# Mutating a nanobody against a cysteine methyltransferase

The target is a cysteine methyltransferase from Actinomycetes: MERVREPDEFAERVLDLVERIPPGMVMSYGDVAEYLGEGGPRQVGRVMSLWGGGVPWWRVIRADGSAPPGHEARARAHWREEGTALRGDRVDMRHARWPGP

The starting nanobody, numbered sequentially rather than by an antibody scheme: QVQLVESGGGLVQAGGSLRLSCAASGSIGRILLMGWYRQAPGKQRELVATINSRGSIYYADSVKGRFTISRDNAKNTVYLQMNSLKPEDTAVYYCRHVMEEGDDGIPYWGQGTQVTVSS

The two are predicted to dock like this:
């Protein structure tokens, strides 16, 4: 049975920002935290782990351009569909990083 | 080697229209994404619109309902129809394609075309 838990204010801010990342662009977990001015990459990662399934989660990635562990193939399929700049199995952060709204 | 060349920019009065074109030439592989960015003086370059290989389209909120992106795959050309232009649309408009090269998705940029909207 899935435990139902409402996102708190920080989690909602994270999810709202992630929904605004354009297709073909990404933010790192640290980029999200820096834009919001709250938390850090670990806290953003926890939000994505708990509630990220309903947002374009493949657009939030590690700073080195890699997908969340265990989701590499699905993330790559999304990146290719959206024309995200890629270098091998990673997003090319120099060309795909979104600075925020 | 790939070259992107924009055309169709110019000076137009507010409320007017312009149509931008961007033709790709050279050793063109599979194009994953075609799109338009713009940069106003003193501002960061911003995404305006994209169209992917399956025809899925994205518009920035600031241009929705006024701009239309389209493409002609046979000519490797992307278009931006800009209607109801505002002074805030004044910028250099850049064409960008992302092309598949092996496992990579490589971005290519045009040199830009100036759009100036007078009030």
């Amino acid at each position: 049975m899935e435990r139902v838990r409402e996102p708190d204010e920080f989690a909602e801010r994270v999810l709202d920002l992630v929904e605004r990342i354009p297709p073909g662009m990404v933010m790192s977990y640290g980029d999200v935290a820096e834009y919001l001015g709250e938390g850090g990459p670990r806290q953003v990662g926890r939000v994505m782990s708990l509630w990220g399934g309903g947002v374009p989660w493949w657009r939030v990635i590690r700073a080195d351009g890699s997908a969340p562990p265990g989701h590499e193939a699905r993330a790559r399929a999304h990146w290719r569909e959206e024309g995200t700049a890629l270098r091998g199995d990673r997003v090319d952060m120099r060309h795909a990083r979104w600075p925020g709204p | 080697q790939v070259q992107l060349v924009e055309s169709g920019g110019g000076l137009v009065q507010a409320g007017g229209s312009l149509r931008l074109s961007c033709a790709a030439s050279g050793s063109i592989g599979r194009i994953l994404l075609m799109g338009w960015y713009r940069q106003a003086p003193g501002k960061q370059r911003e995404l305006v619109a994209t169209i992917n290989s399956r025809g899925s389209i994205y518009y920035a909120d600031s241009v929705k309902g006024r701009f239309t992106i389209s493409r002609d795959n046979a000519k490797n050309t992307v278009y931006l129809q800009m209607n109801s232009l505002k002074p805030e649309d004044t910028a250099v408009y850049y064409c960008r394609h992302v092309m598949e090269e092996g496992d990579d998705g490589i971005p290519y940029w045009g040199q830009g075309t100036q759009v100036t909207v007078s009030s």

All structures and outcomes here are computed predictions, not laboratory measurements.

Variant 1. Problem: The binder's L33, in CDR1, packs against the target's G83. Is L33->N a predicted upgrade? Solution: No, a large downgrade, with no reliable binding pose. Glycine leaves the target's backbone exposed, and in this starting design leucine may cover it better than a small polar side chain can.

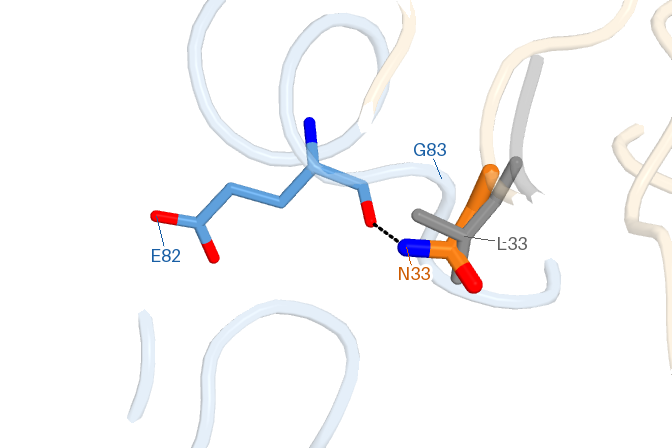
L33->N beside target E82 and G83, with the old side chain gray, the new one orange and target residues blue. These views use one predicted model apiece and draw its polar contacts as dashes; only those that persist from model to model count as bonds in the text.

Variant 2. Problem: Next to L33 and its G83 contact, the binder's L32 only grazes target R80 and G83. How would binding shift with L32->P and L33->I? Solution: It is predicted to weaken sharply, and the pose becomes uncertain. Proline restricts the backbone and isoleucine branches close to it, so either could distort CDR1.

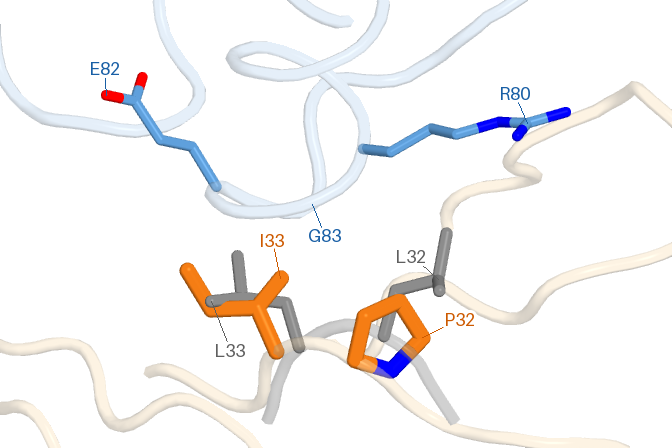
L32->P and L33->I near target R80, E82 and G83.

Variant 3. Problem: In CDR2, Y58 rests on the target's loop prolines, P22 and P23. Would Y58->I be expected to raise or lower binding? Solution: Lower it, by a lot, leaving no dependable pose. Aromatic rings stack well on proline, and isoleucine probably cannot replace that flat face.

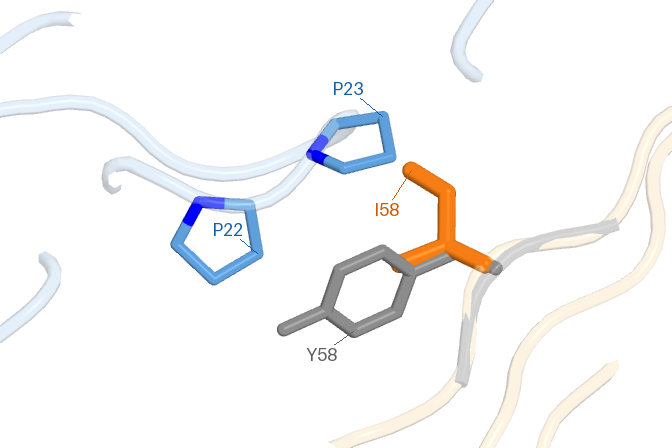
Y58->I, overlaid on the earlier design's pose, with target P22 and P23.

Variant 4. Problem: V98, in CDR3, also sits against target G83. Would the V98->A variant lose grip? Solution: Yes, its predicted grip loosens greatly, and the model cannot place it with confidence. Alanine may be too small to fill the space over the glycine.

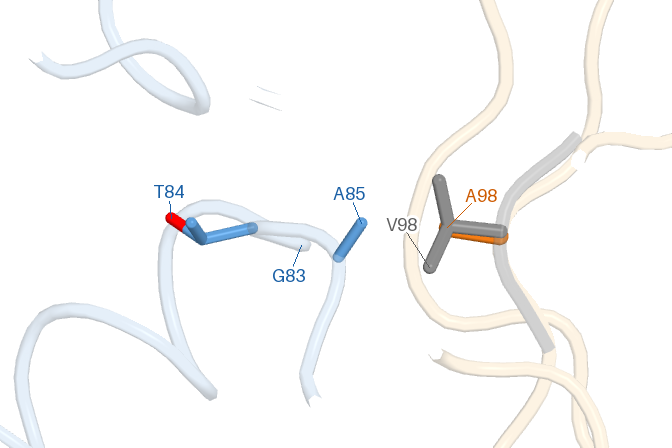
V98->A, overlaid on the earlier design's pose, with target G83, T84 and A85.

Variant 5. Problem: E100, in CDR3, forms a salt bridge with R80 on a target helix. Is E100->S a predicted upgrade? Solution: No, a steep downgrade. Serine hardly reaches R80 and the binder shifts position, suggesting that the charge pair helps anchor it.

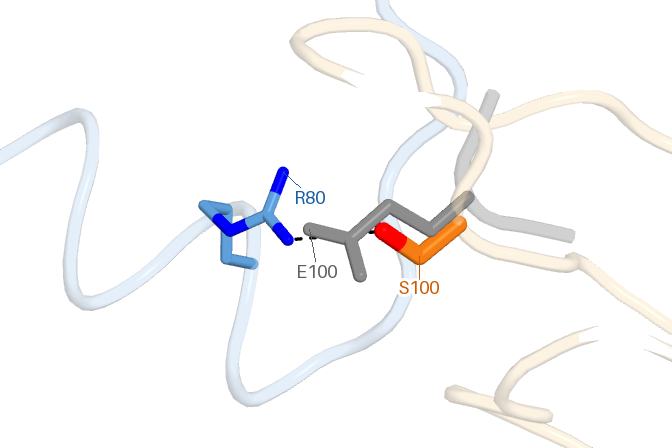
E100->S beside target R80.

Variant 6. Problem: R54, in CDR2, packs against target E81 and forms a salt bridge with it, while the backbone of D103, in CDR3, hydrogen-bonds to target R76. How would binding shift with R54->H and D103->E? Solution: It would probably not shift. H54 packs against E81 and hydrogen-bonds to it, and E103 keeps the backbone bond. Both partners stay engaged, which may explain the tie.

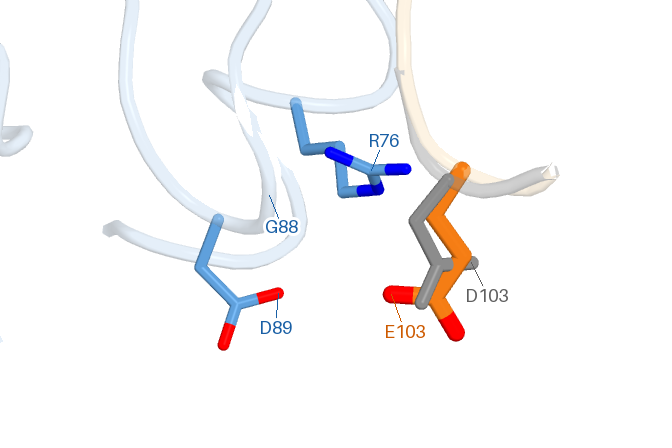
D103->E with target R76, G88 and D89.

Variant 7. Problem: N52, in CDR2, hydrogen-bonds to the backbone of target E81, and D103 has its backbone bond to R76. Would N52->V with D103->E be expected to raise or lower binding? Solution: Raise it, most likely, making this the best design so far. V52 packs against target P23 and E82, while E103 adds a salt bridge to R76 and a backbone bond to R80. Elsewhere, binder L32 settles onto G83, binder D61 pairs with target R20, and binder R30 no longer sits near the like-charged R80. Better packing and charge pairing could both contribute, and both mutations carry forward.

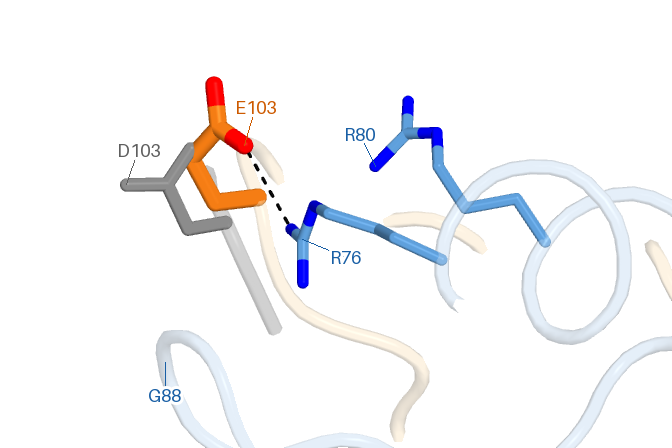
D103->E with target R76, R80 and G88.

Variant 8. Problem: L33 still lies against target G83. Would the L33->Y variant lose grip? Solution: Yes, its predicted grip loosens considerably. Tyrosine touches target G24 as well as G83, so the contacts alone do not explain the loss. Its hydroxyl may be hard to accommodate here.

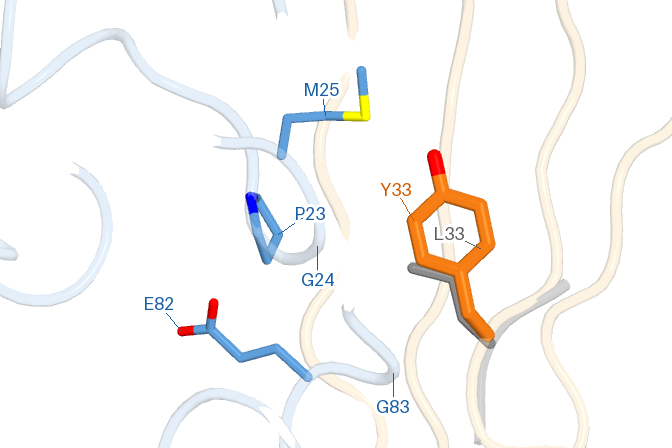
L33->Y among target P23, G24, M25, E82 and G83.

Variant 9. Problem: L33 covers target G83, and V52 packs against P23 and E82. Is L33->N with V52->N a predicted upgrade? Solution: No, a large downgrade. N33 touches G83 and hydrogen-bonds to the E82 backbone, and N52 regains its E81 bond. However, the L32 packing, the D61 salt bridge and the E103 bond to R80 disappear, and R30 again approaches R80. The new hydrogen bonds apparently cannot make up for those losses.

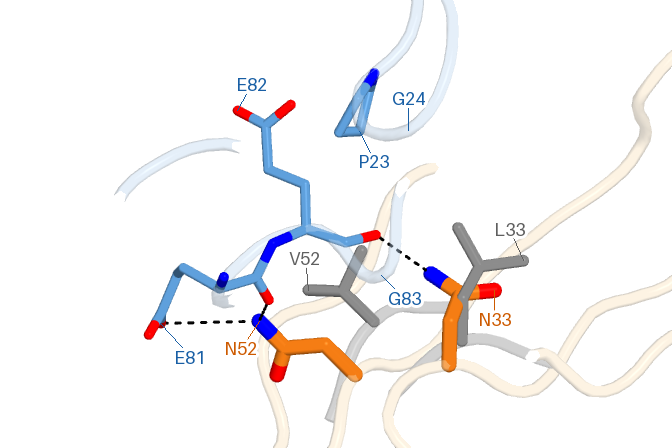
L33->N and V52->N near target P23, G24, E81, E82 and G83.

Variant 10. Problem: D104, in CDR3, hydrogen-bonds to the backbone of G88 in a target loop. How would binding shift with D104->T? Solution: It would likely weaken a great deal. Threonine bonds to the backbone of target L86 instead. Aspartate's charge and geometry seem to suit this spot, which lies beside the target's positive R87.

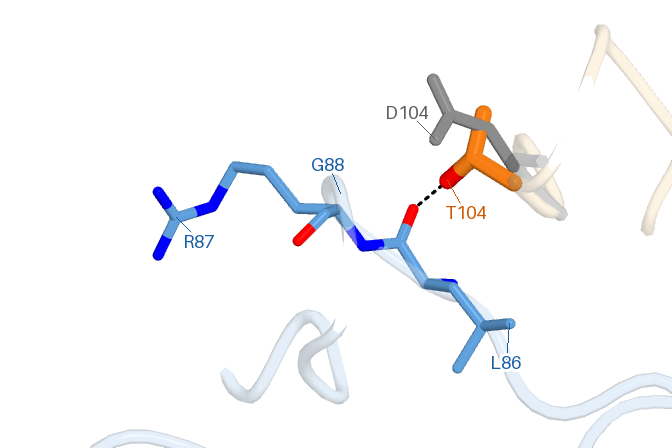
D104->T with target L86, R87 and G88.

Variant 11. Problem: Starting again from D104 and its bond to target G88, would D104->I be expected to raise or lower binding? Solution: Lower it, sharply, with no trustworthy pose. Isoleucine's side chain cannot hydrogen-bond, which probably leaves the target's backbone without a partner.

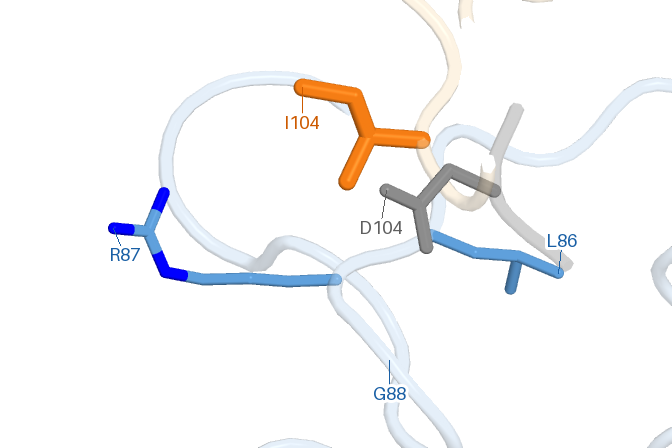
D104->I with target L86, R87 and G88.

Variant 12. Problem: V98 packs against target G83. Would the V98->T variant lose grip? Solution: No, its predicted grip stays about the same, so valine stays. Threonine keeps the packing and hydrogen-bonds to the G83 backbone. Binder E103 gains a salt bridge to R80, while binder R96 loses its bond to the backbone of target H95. Given the alanine result, a valine-like shape seems to matter more than polarity.

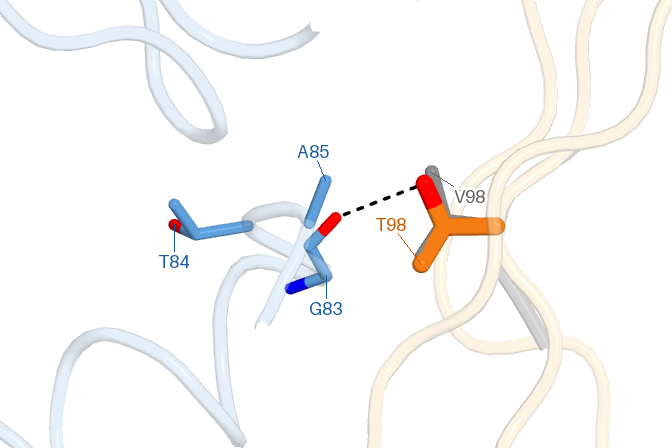
V98->T with target G83, T84 and A85.

Variant 13. Problem: L33 touches target G83, and V52 sits against P23 and E82. Is L33->S with V52->Y a predicted upgrade? Solution: No, a major downgrade, without a credible pose. Serine may leave a gap, tyrosine may crowd the space valine fits, or both.

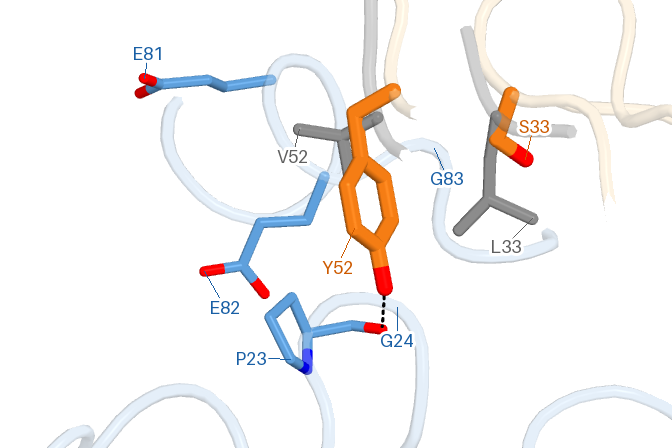
L33->S and V52->Y near target P23, G24, E81, E82 and G83.

Variant 14. Problem: L32 packs against target G83, and D104 bonds to G88. How would binding shift with L32->G and D104->R? Solution: It would likely weaken severely. G32 only brushes the target, R104 lands near the like-charged R87, and binder E103 loses its links to R76 and R80. Lost packing and repulsion are both plausible causes.

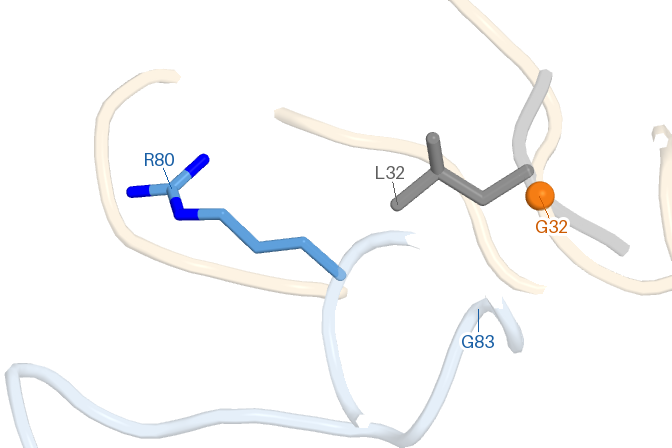
L32->G with target R80 and G83.

Variant 15. Problem: S56, in CDR2, makes no lasting contact with the target. Would S56->E be expected to raise or lower binding? Solution: Raise it, most likely, and this becomes the best design so far. Glutamate packs against target P23 and reaches R59, on a helix, to form a salt bridge. Those gains appear to outweigh its closeness to the target's negative E82.

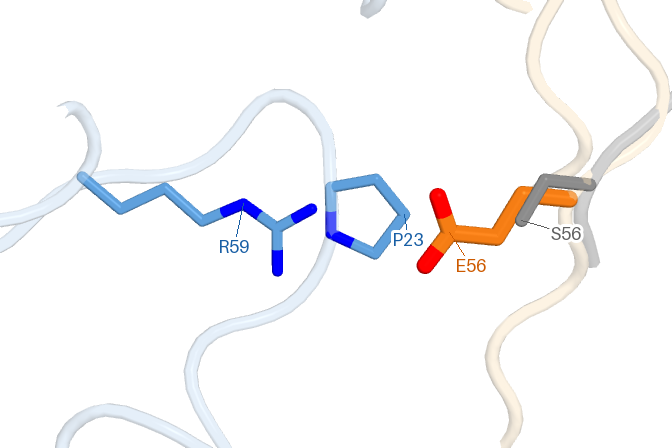
S56->E with target P23 and R59.

Variant 16. Problem: L33 packs against target G83, while T50, in CDR2, just grazes P23. Would a variant with L33->F and T50->I lose grip? Solution: No, its predicted grip is about the same, and neither mutation is kept. F33 spreads over target G24, M25 and G83, while I50 makes only glancing contacts. Binder R96 gains packing on H95, but Y58 loses P23, so gains and losses may cancel. At least alongside I50, a ring can fit at 33.

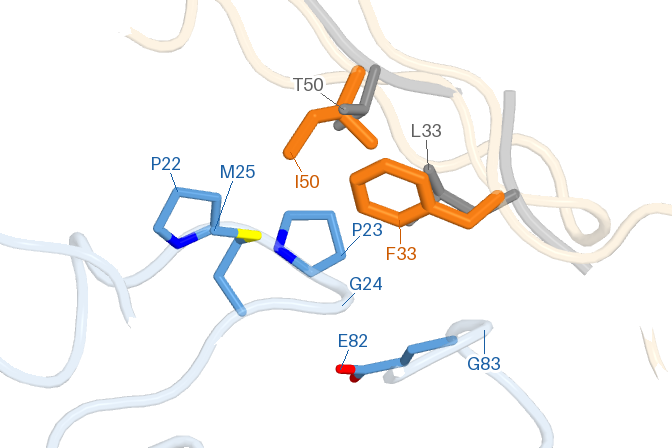
L33->F and T50->I with target P22, P23, G24, M25, E82 and G83.

Variant 17. Problem: E103 now holds target R76 and R80 through its backbone. Is E103->Q a predicted upgrade? Solution: No, more of a sidegrade, and glutamate stays. Glutamine keeps both backbone bonds, suggesting that the charge matters little in this design.

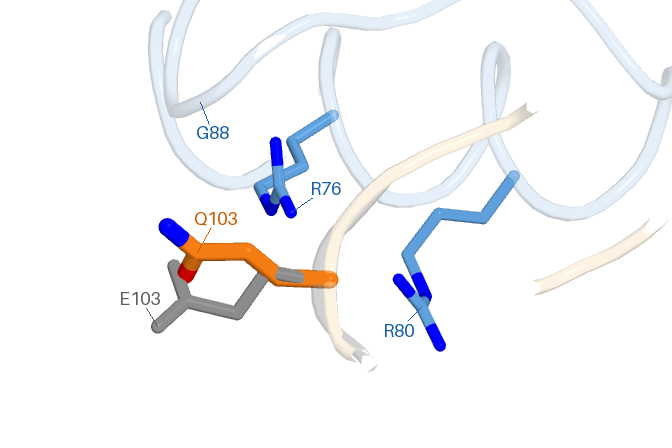
E103->Q with target R76, R80 and G88.

Variant 18. Problem: G105, in CDR3, shares a backbone-to-backbone hydrogen bond with target L86. How would binding shift with G105->V? Solution: It would probably strengthen, giving a new best design so far. Valine keeps the bond and packs along target G83, T84, A85 and L86, likely filling space that glycine leaves empty. The backbone of binder G102 also bonds to R80, while L33 eases away from G83.

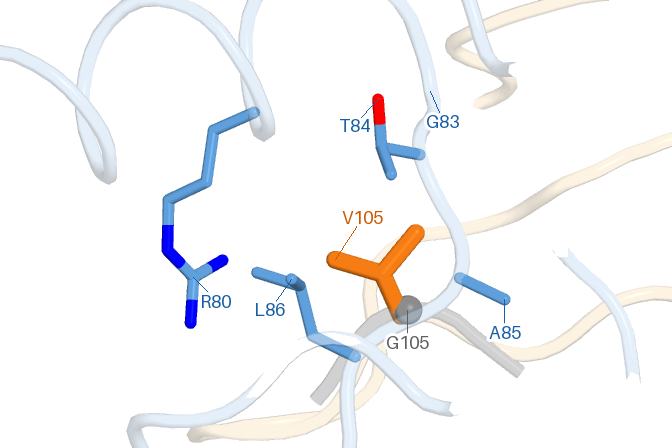
G105->V with target R80, G83, T84, A85 and L86.

Variant 19. Problem: L33 now only skims target P23, G24, E82 and G83, T50 grazes P23, and E101 in CDR3 has no stable contact. Would L33->N, T50->N and E101->R together be expected to raise or lower binding? Solution: Raise it, most likely, and all three are kept. N33 packs against G83 and hydrogen-bonds to the E82 backbone, N50 bonds to the P23 backbone, and R101 makes no steady contact. No mutation can be credited alone. L33->N appears in two much poorer variants, so its value may depend on its surroundings: here leucine has little packing left to lose, and V52, E56 and V105 are in place.

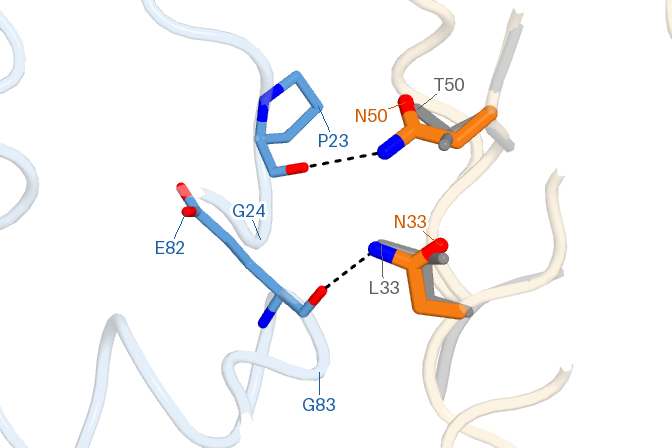
L33->N and T50->N with target P23, G24, E82 and G83.

Variant 19 is the best design overall, predicted to bind far better than the start. It carries L33->N, T50->N, N52->V, S56->E, E101->R, D103->E and G105->V.

Its sequence: QVQLVESGGGLVQAGGSLRLSCAASGSIGRILNMGWYRQAPGKQRELVANIVSRGEIYYADSVKGRFTISRDNAKNTVYLQMNSLKPEDTAVYYCRHVMERGEDVIPYWGQGTQVTVSS

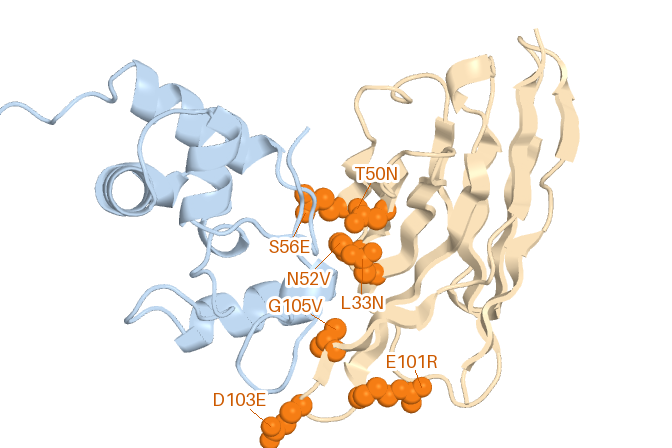
The final complex, with the target pale blue, the binder pale orange and side chains that differ from the start as orange spheres.

So what does this target want? The predictions favor close packing on two of its loops. Around target P22 and P23, that means an aromatic at binder position 58 and a compact valine at 52, with framework L47 alongside. Along target G83 to L86, it means valine at 105, valine or threonine at 98, and leucine at 32.

The predictions also favor acidic side chains facing the target's arginines: E100 for R80, E56 for R59 and D61 for R20. Position 104 prefers aspartate, which bonds to the G88 backbone. Positions 54 and 103 look more forgiving, provided the contact with target E81 and the backbone bonds survive. Asparagines at binder 33 and 50 can reach the target's exposed backbone, though they are favored only as part of the final combination.

The changes to avoid are shrinking 98 to alanine, removing the ring at 58, and giving up the acids at 100 or 104. Position 33 calls for caution: tyrosine fares badly, and asparagine appears in both poor designs and the best one, so each mutation there needs judging together with its neighbors.